Designing a nanobody against a VapC family toxin

The site on this VapC family toxin, part of a type II toxin-antitoxin system from Chloroflexota, posed a problem of mixed chemistry. Aromatic and aliphatic side chains lay among charged groups and exposed backbone, so a binder had to cover nonpolar surface without leaving buried polar atoms unpaired.

Target sequence: MTNSSIVDWLIIDAGVGYAMSVMDAETTHLRAIIASKVSLGMRLGAPVLWRYELTSIFTKSLHFGLLSETSARQALELSGEIAITLYSPDDELVRQAYAWTLRLKRAAAYDSFYLALAQRLNCELWTTDHKLFQAAGVPWVRFVGGAIDDVPTQTAS

Starting nanobody: QVQLQESGGGLVQPGGSLRLSCAASGSTFSRFRFGWYRQDPGKGRELVALIRTDGSTEYAGSVKGRFTISRDNAKNTVYLEMSSLKPEDTAVYYCNALVLDYNNTILDFWGQGTQVTVSS

Co-folded model of the target and the binder:
């Protein structure tokens, strides 16, 4: 088999999907990095859950006034143009997500499907969830969100 | 995660003007949608004005044309310019900051409120 049959995967969560779908100044750098990796052959993947979560993010953003109606509709349309492979859960993925949830001492398994899928594909998971990043504690989970971090009061320059 | 401090309330005559300020600390200001809400005693809070991350705004019908919300990202401050004030504008005014975490979680922050009294 040639190297062209080996796919470089990146698993992204719904927060990353949101960042790829909105044209905020805060998300420009992340969008540029992902676009560069995709142009070099990286394939994006997620559990099918990603579509449900991302749609909910857009409707909640509209409901709570984070996005205007026009911006929410545009974000939904752009999200549908993302070239991403969506994986339905099989019994093994379910078992691995269950095991991850217990390892993380969490009650809900939704995030664990992203971990299980990244582990199956032997690739990185990129997440905007800092708590998940810290709890997972593995080098192949990367935190790529900075949007909600507190600003240190004594380190301004 | 973010702290909000309102200022600029007070007693004003009908037809007068006030400028409310909301200083935000402890978080990335530019990611937040901000709003001003007001509350009469014994009633729920009602939206007065909001300003989104892209600068677009929305106003309650009762204040449209009289109130202006704005934000200054460099000073981490949101303003409510109130003019042509009426006795029915008397309320406690609250600053609100809201952001949707990328994991579909609403983070919602409130200030302590500032009293506006329009004497009749």
């Amino acid at each position: 088999m040639t190297n062209s049959s080996i796919v470089d995967w990146l698993i992204i969560d719904a927060g990353v999907g949101y960042a790829m779908s909105v044209m905020d100044a805060e998300t420009t750098h992340l969008r540029a990095i992902i676009a560069s990796k995709v142009s070099l052959g990286m394939r994006l993947g997620a559990p099918v859950l990603w579509r449900y979560e991302l749609t909910s993010i857009f409707t909640k953003s509209l409901h709570f006034g984070l996005l205007s109606e026009t911006s929410a509709r545009q974000a939904l349309e752009l999200s549908g143009e993302i070239a991403i492979t969506l994986y339905s859960p099989d019994d093994e993925l379910v078992r691995q997500a269950y095991a991850w949830t217990l390892r993380l001492k969490r009650a809900a398994a939704y995030d664990s499907f992203y971990l299980a899928l990244a582990q199956r594909l032997n690739c990185e998971l990129w997440t905007t969830d800092h708590k998940l990043f810290q709890a997972a504690g593995v080098p192949w989970v990367r935190f790529v969100g900075g949007a909600i971090d507190d600003v240190p009061t004594q380190t301004a320059s | 995660q973010v702290q909000l401090q309102e200022s600029g309330g007070g007693l004003v005559q009908p037809g007068g003007s006030l400028r409310l300020s909301c200083a935000a600390s402890g978080s990335t200001f530019s990611r937040f949608r901000f709003g001003w809400y007001r509350q009469d005693p014994g009633k729920g809070r009602e939206l007065v004005a909001l300003i989104r991350t892209d600068g677009s705004t929305e106003y309650a019908g009762s204040v449209k044309g009289r109130f202006t919300i704005s934000r200054d990202n460099a000073k981490n401050t949101v303003y409510l310019e109130m003019s042509s004030l009426k006795p029915e504008d008397t309320a406690v005014y609250y600053c609100n900051a809201l952001v949707l975490d990328y994991n579909n979680t609403i983070l919602d922050f409130w200030g302590q409120g500032t009293q506006v009294t329009v004497s009749s």

All structures and outcomes here were computed, and none was checked by experiment. Numbering is sequential along each chain, with no antibody scheme applied.

In the starting model, the binder's Arg33 (CDR1) and Arg52 (CDR2) hydrogen-bonded to the backbone of target Phe64 and Gly65, respectively, and its Ser30 to target Glu26. CDR3 met target Ile57, Lys60, Phe64, Leu66, Thr128 and Asp129. Each step mutated the incumbent, the best binder so far, and was compared with it.

Step 1. T28A with R33E, both in CDR1, was disfavored by the calculation. Binder Thr28 had made no stable contact, whereas Arg33 had bonded to the target's Phe64 backbone and rested on Gly65. The mutant could not be placed reliably. Glutamate cannot donate a hydrogen bond to a carbonyl, making R33E the likelier cause, though it was not tested alone.

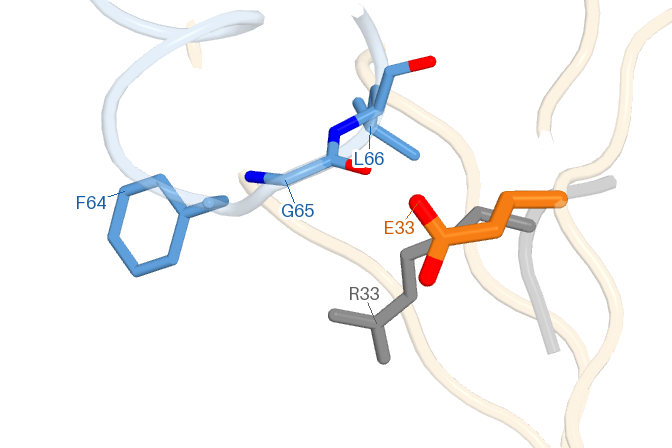
R33E beside target Phe64, Gly65 and Leu66, with the old side chain gray, the new one orange and target residues blue. These views use one predicted model apiece and draw its polar contacts as dashes; the discussion ignores those that don't recur across predictions.

Step 2. T28F left predicted affinity about the same and was not kept. The new ring reached target Asp150 and Val151, and in a shifted pose binder Thr53 and Asp54 gained hydrogen bonds. However, binder Arg52 lost its bond to target Gly65, and binder Asn104 left target Ile57. Gains and losses may have cancelled.

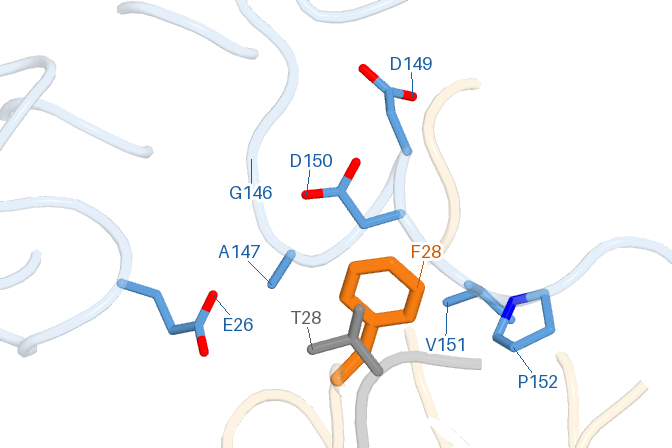
T28F with target Glu26, Asp150, Val151 and their neighbors.

Step 3. T28M with Y102I was expected to reduce affinity. Binder Tyr102, in CDR3, had leaned on target Thr128, while Thr28 had no regular partner. No trustworthy pose emerged, so the contacts could not show which mutation was responsible.

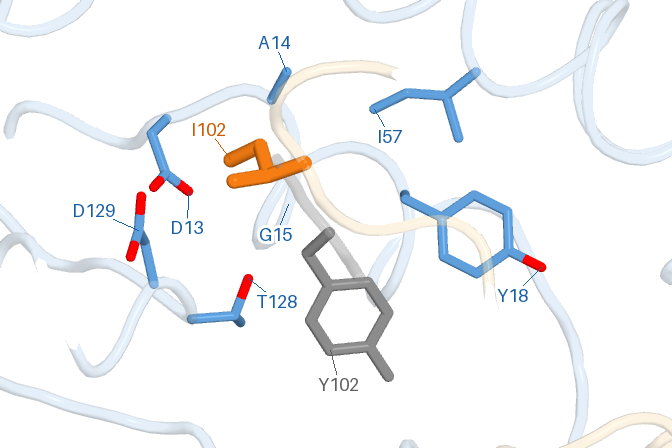
Y102I with target residues including Tyr18, Thr128 and Asp129.

Step 4. R31D (CDR1) with D101N (CDR3) was computed to be roughly neutral, and the starting design remained the incumbent. Binder Arg31 had only grazed target Glu26, and Asp31 put a like charge near it. Binder Asn101 brushed target Ile148, where the aspartate had made no lasting contact. The pose shifted, perhaps accommodating the repulsion.

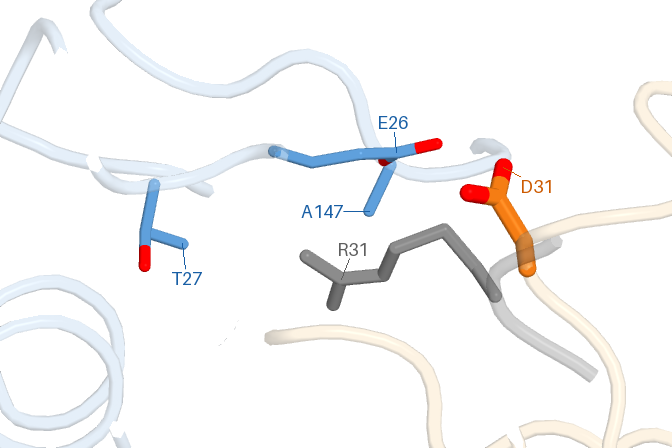
R31D with target Glu26, Thr27 and Ala147.

Step 5. The calculation favored L98V with N104L, both in CDR3, and this design became the incumbent. Binder Leu104 gave up the backbone hydrogen bond to target Lys60 but extended its packing from Ile57 to Ala14 and Gly15. Binder Val98 kept target Leu66 and lost Phe64. The pose moved, and binder Ser30 lost its bond to target Glu26. Better coverage of the nonpolar helical patch plausibly outweighed these losses, although the mutations were not separated.

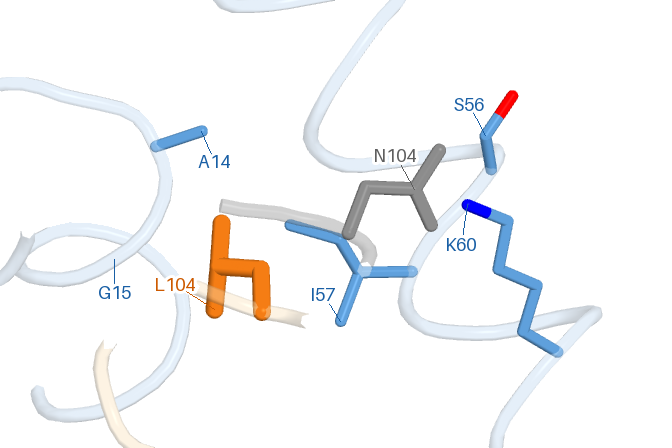
N104L with target Ala14, Gly15, Ile57 and Lys60.

Step 6. R31H with V98W was computed to be strongly unfavorable. Binder Arg31 had lightly touched target Glu26, and Val98 had sat against target Leu66. The mutant had no reliable pose. An indole may be too bulky where leucine and valine had fitted, but His31 could also have contributed.

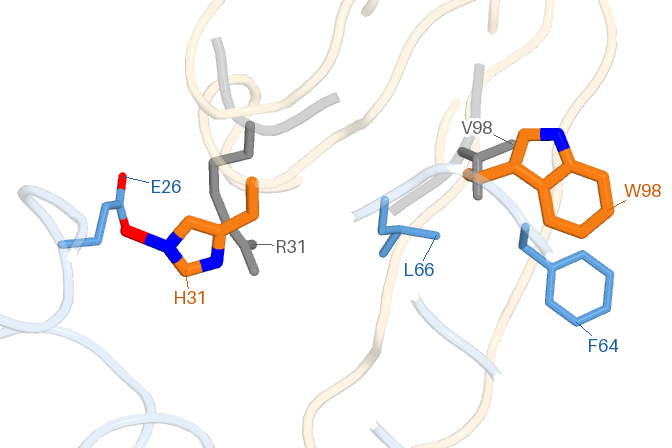
R31H and V98W with target Glu26, Phe64 and Leu66.

Step 7. Y102G was expected to enhance affinity greatly and was carried forward. The tyrosine had hydrogen-bonded to target Glu26 and lain against Gly145 and Gly146. Glycine kept only the backbone bond to target Thr128, while binder Leu100 gained contact with target Ile57. Removing the ring probably gave CDR3 the room or backbone freedom to seat better.

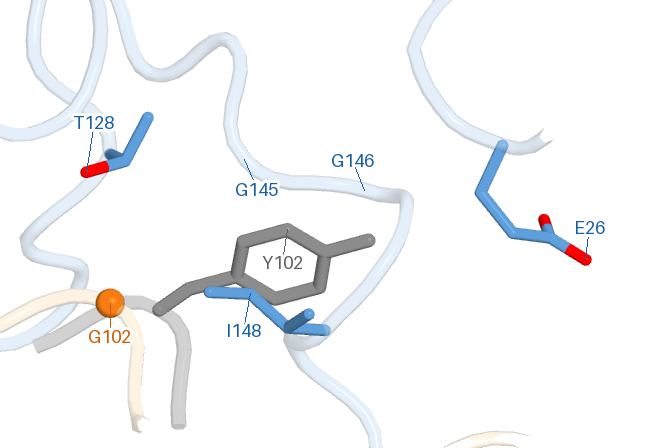
Y102G with target Glu26, Thr128, Gly145 and Gly146.

Step 8. L107G with D108S was heavily disfavored by the calculation. Neither CDR3 residue had engaged the target consistently, yet the binder adopted a different pose, with Ser108 just skimming target Glu26 and Gly145. Direct contacts did not explain the penalty. The original residues may have supported the loop's shape.

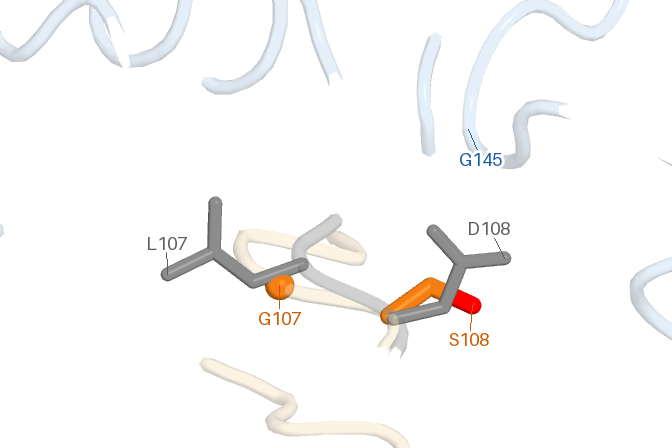
L107G and D108S with target Gly145, the old binder overlaid on the new pose.

Step 9. R52P with I106V was expected to reduce affinity sharply. Binder Pro52 retained target Leu67 but lost Ser68 and the bond to the Gly65 backbone, which proline cannot donate. In CDR3, Val106 kept target Phe64 and added Lys60. Binder Thr53 and Asp54 gained hydrogen bonds, while Arg31 lost a salt bridge it had by then formed with target Glu26. Losing Arg52 seemed the likelier cause, without being isolated.

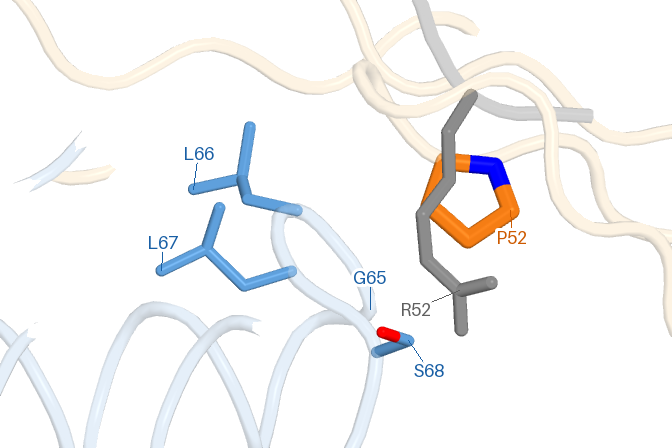
R52P with target Gly65, Leu66, Leu67 and Ser68.

Step 10. T53F, in CDR2, made no appreciable computed difference, so the incumbent stood. Threonine had lacked a steady partner, and phenylalanine lay against target Asp24. A nonpolar ring probably gained little from an acidic neighbor.

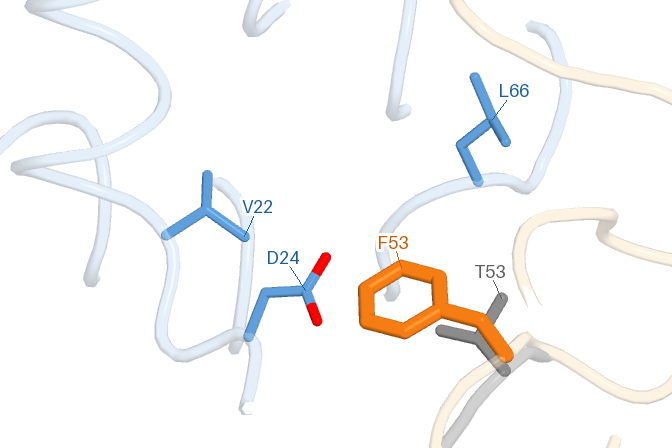
T53F with target Val22, Asp24 and Leu66.

Step 11. The calculation strongly disfavored L104W. Like leucine, tryptophan contacted target Ala14, Gly15 and Ile57, and it even restored the backbone bond to Lys60. The contacts alone offered no explanation, though the rigid indole may have crowded this patch.

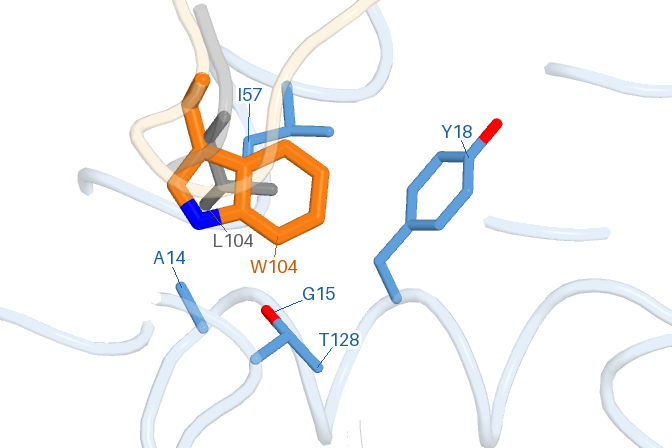
L104W with target Ala14, Gly15, Tyr18 and Ile57.

Step 12. S27T with L104M was computed to be favorable, and both mutations entered the incumbent. CDR1 position 27 had no persistent contact before or after. Binder Met104 kept target Gly15 and Ile57, exchanged Ala14 for Tyr18, and recovered the backbone bond to Lys60. Its flexible, unbranched side chain may have allowed packing and hydrogen bonding together without tryptophan's bulk.

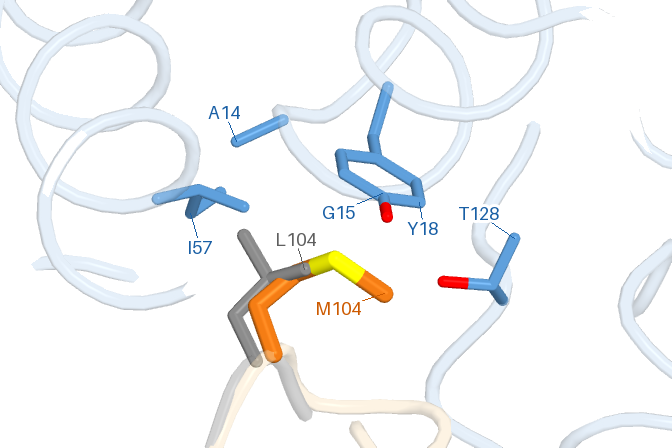
L104M with target Ala14, Gly15, Tyr18 and Ile57.

Step 13. A large loss of affinity was predicted for T28F with R52N. Binder Phe28 found target Glu26, Ala147 and Ile148, but Asn52 merely rested on target Gly65, without arginine's hydrogen bond or its packing against Leu67 and Ser68. In the shifted pose, binder Arg33 also lost target Leu66. Since T28F had been neutral in the starting design, suspicion fell mainly on R52N.

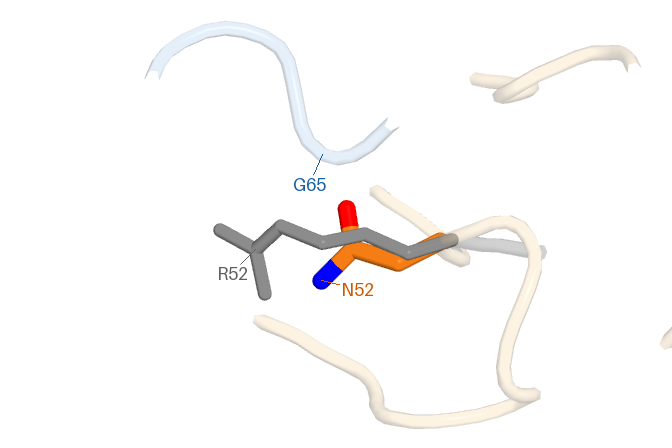
R52N with target Gly65, the old binder overlaid on the new pose.

Step 14. N103S with M104L came out about level in the calculation and was not adopted. Binder Ser103 touched target Asp129, as asparagine had. Leu104 regained target Ala14 while giving up Tyr18 and the bond to Lys60.

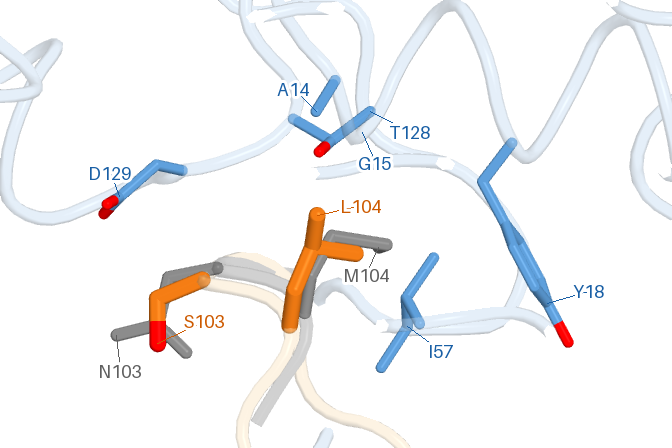
N103S and M104L with target Ala14, Tyr18, Ile57 and Asp129.

Step 15. M104L alone was computed to be unfavorable. Leucine again traded target Tyr18 and the Lys60 bond for Ala14. With binder Thr27 held constant, this supported methionine as a source of the gain in step 12. It also suggested that N103S had compensated in step 14, for reasons the contacts did not reveal.

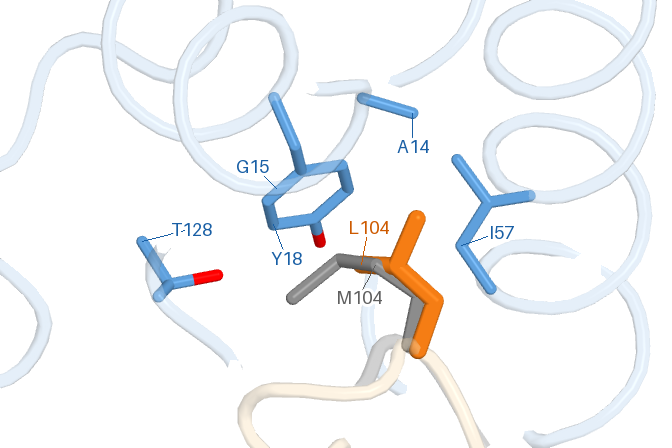
M104L with target Ala14, Gly15, Tyr18 and Ile57.

The best design was the incumbent from step 12, which differed from the start by S27T, L98V, Y102G and N104M. Its interface was confidently modelled, and the calculation favored it greatly over the starting nanobody.

Final sequence: QVQLQESGGGLVQPGGSLRLSCAASGTTFSRFRFGWYRQDPGKGRELVALIRTDGSTEYAGSVKGRFTISRDNAKNTVYLEMSSLKPEDTAVYYCNAVVLDGNMTILDFWGQGTQVTVSS

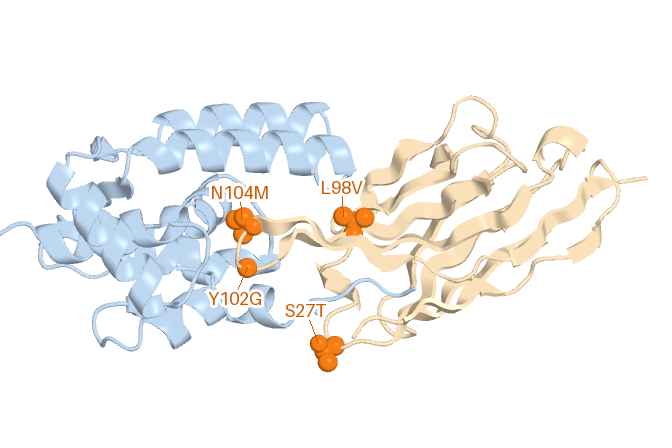
The final complex, with the target pale blue, the binder pale orange and side chains that differ from the start as orange spheres.

The predictions favored arginines at binder positions 33 and 52, long hydrogen-bond donors that reached the target backbone at Phe64 and Gly65 and packed along the adjoining loop. Binder Arg31 paired with target Glu26, although replacing it had been tolerated early on. In CDR3, they favored glycine at 102, its backbone bonded to target Thr128, and flexible, nonpolar methionine at 104 against target Gly15, Tyr18 and Ile57. Aliphatic residues at binder positions 98, 100 and 106 covered target Leu66, Tyr18 and Phe64, respectively. The changes to avoid, several seen only in paired mutations, were replacing Arg33 or Arg52, placing tryptophan at 98 or 104, and trimming Leu107 and Asp108 together. Aromatic rings at 28 or 53 added contacts without improving predicted affinity.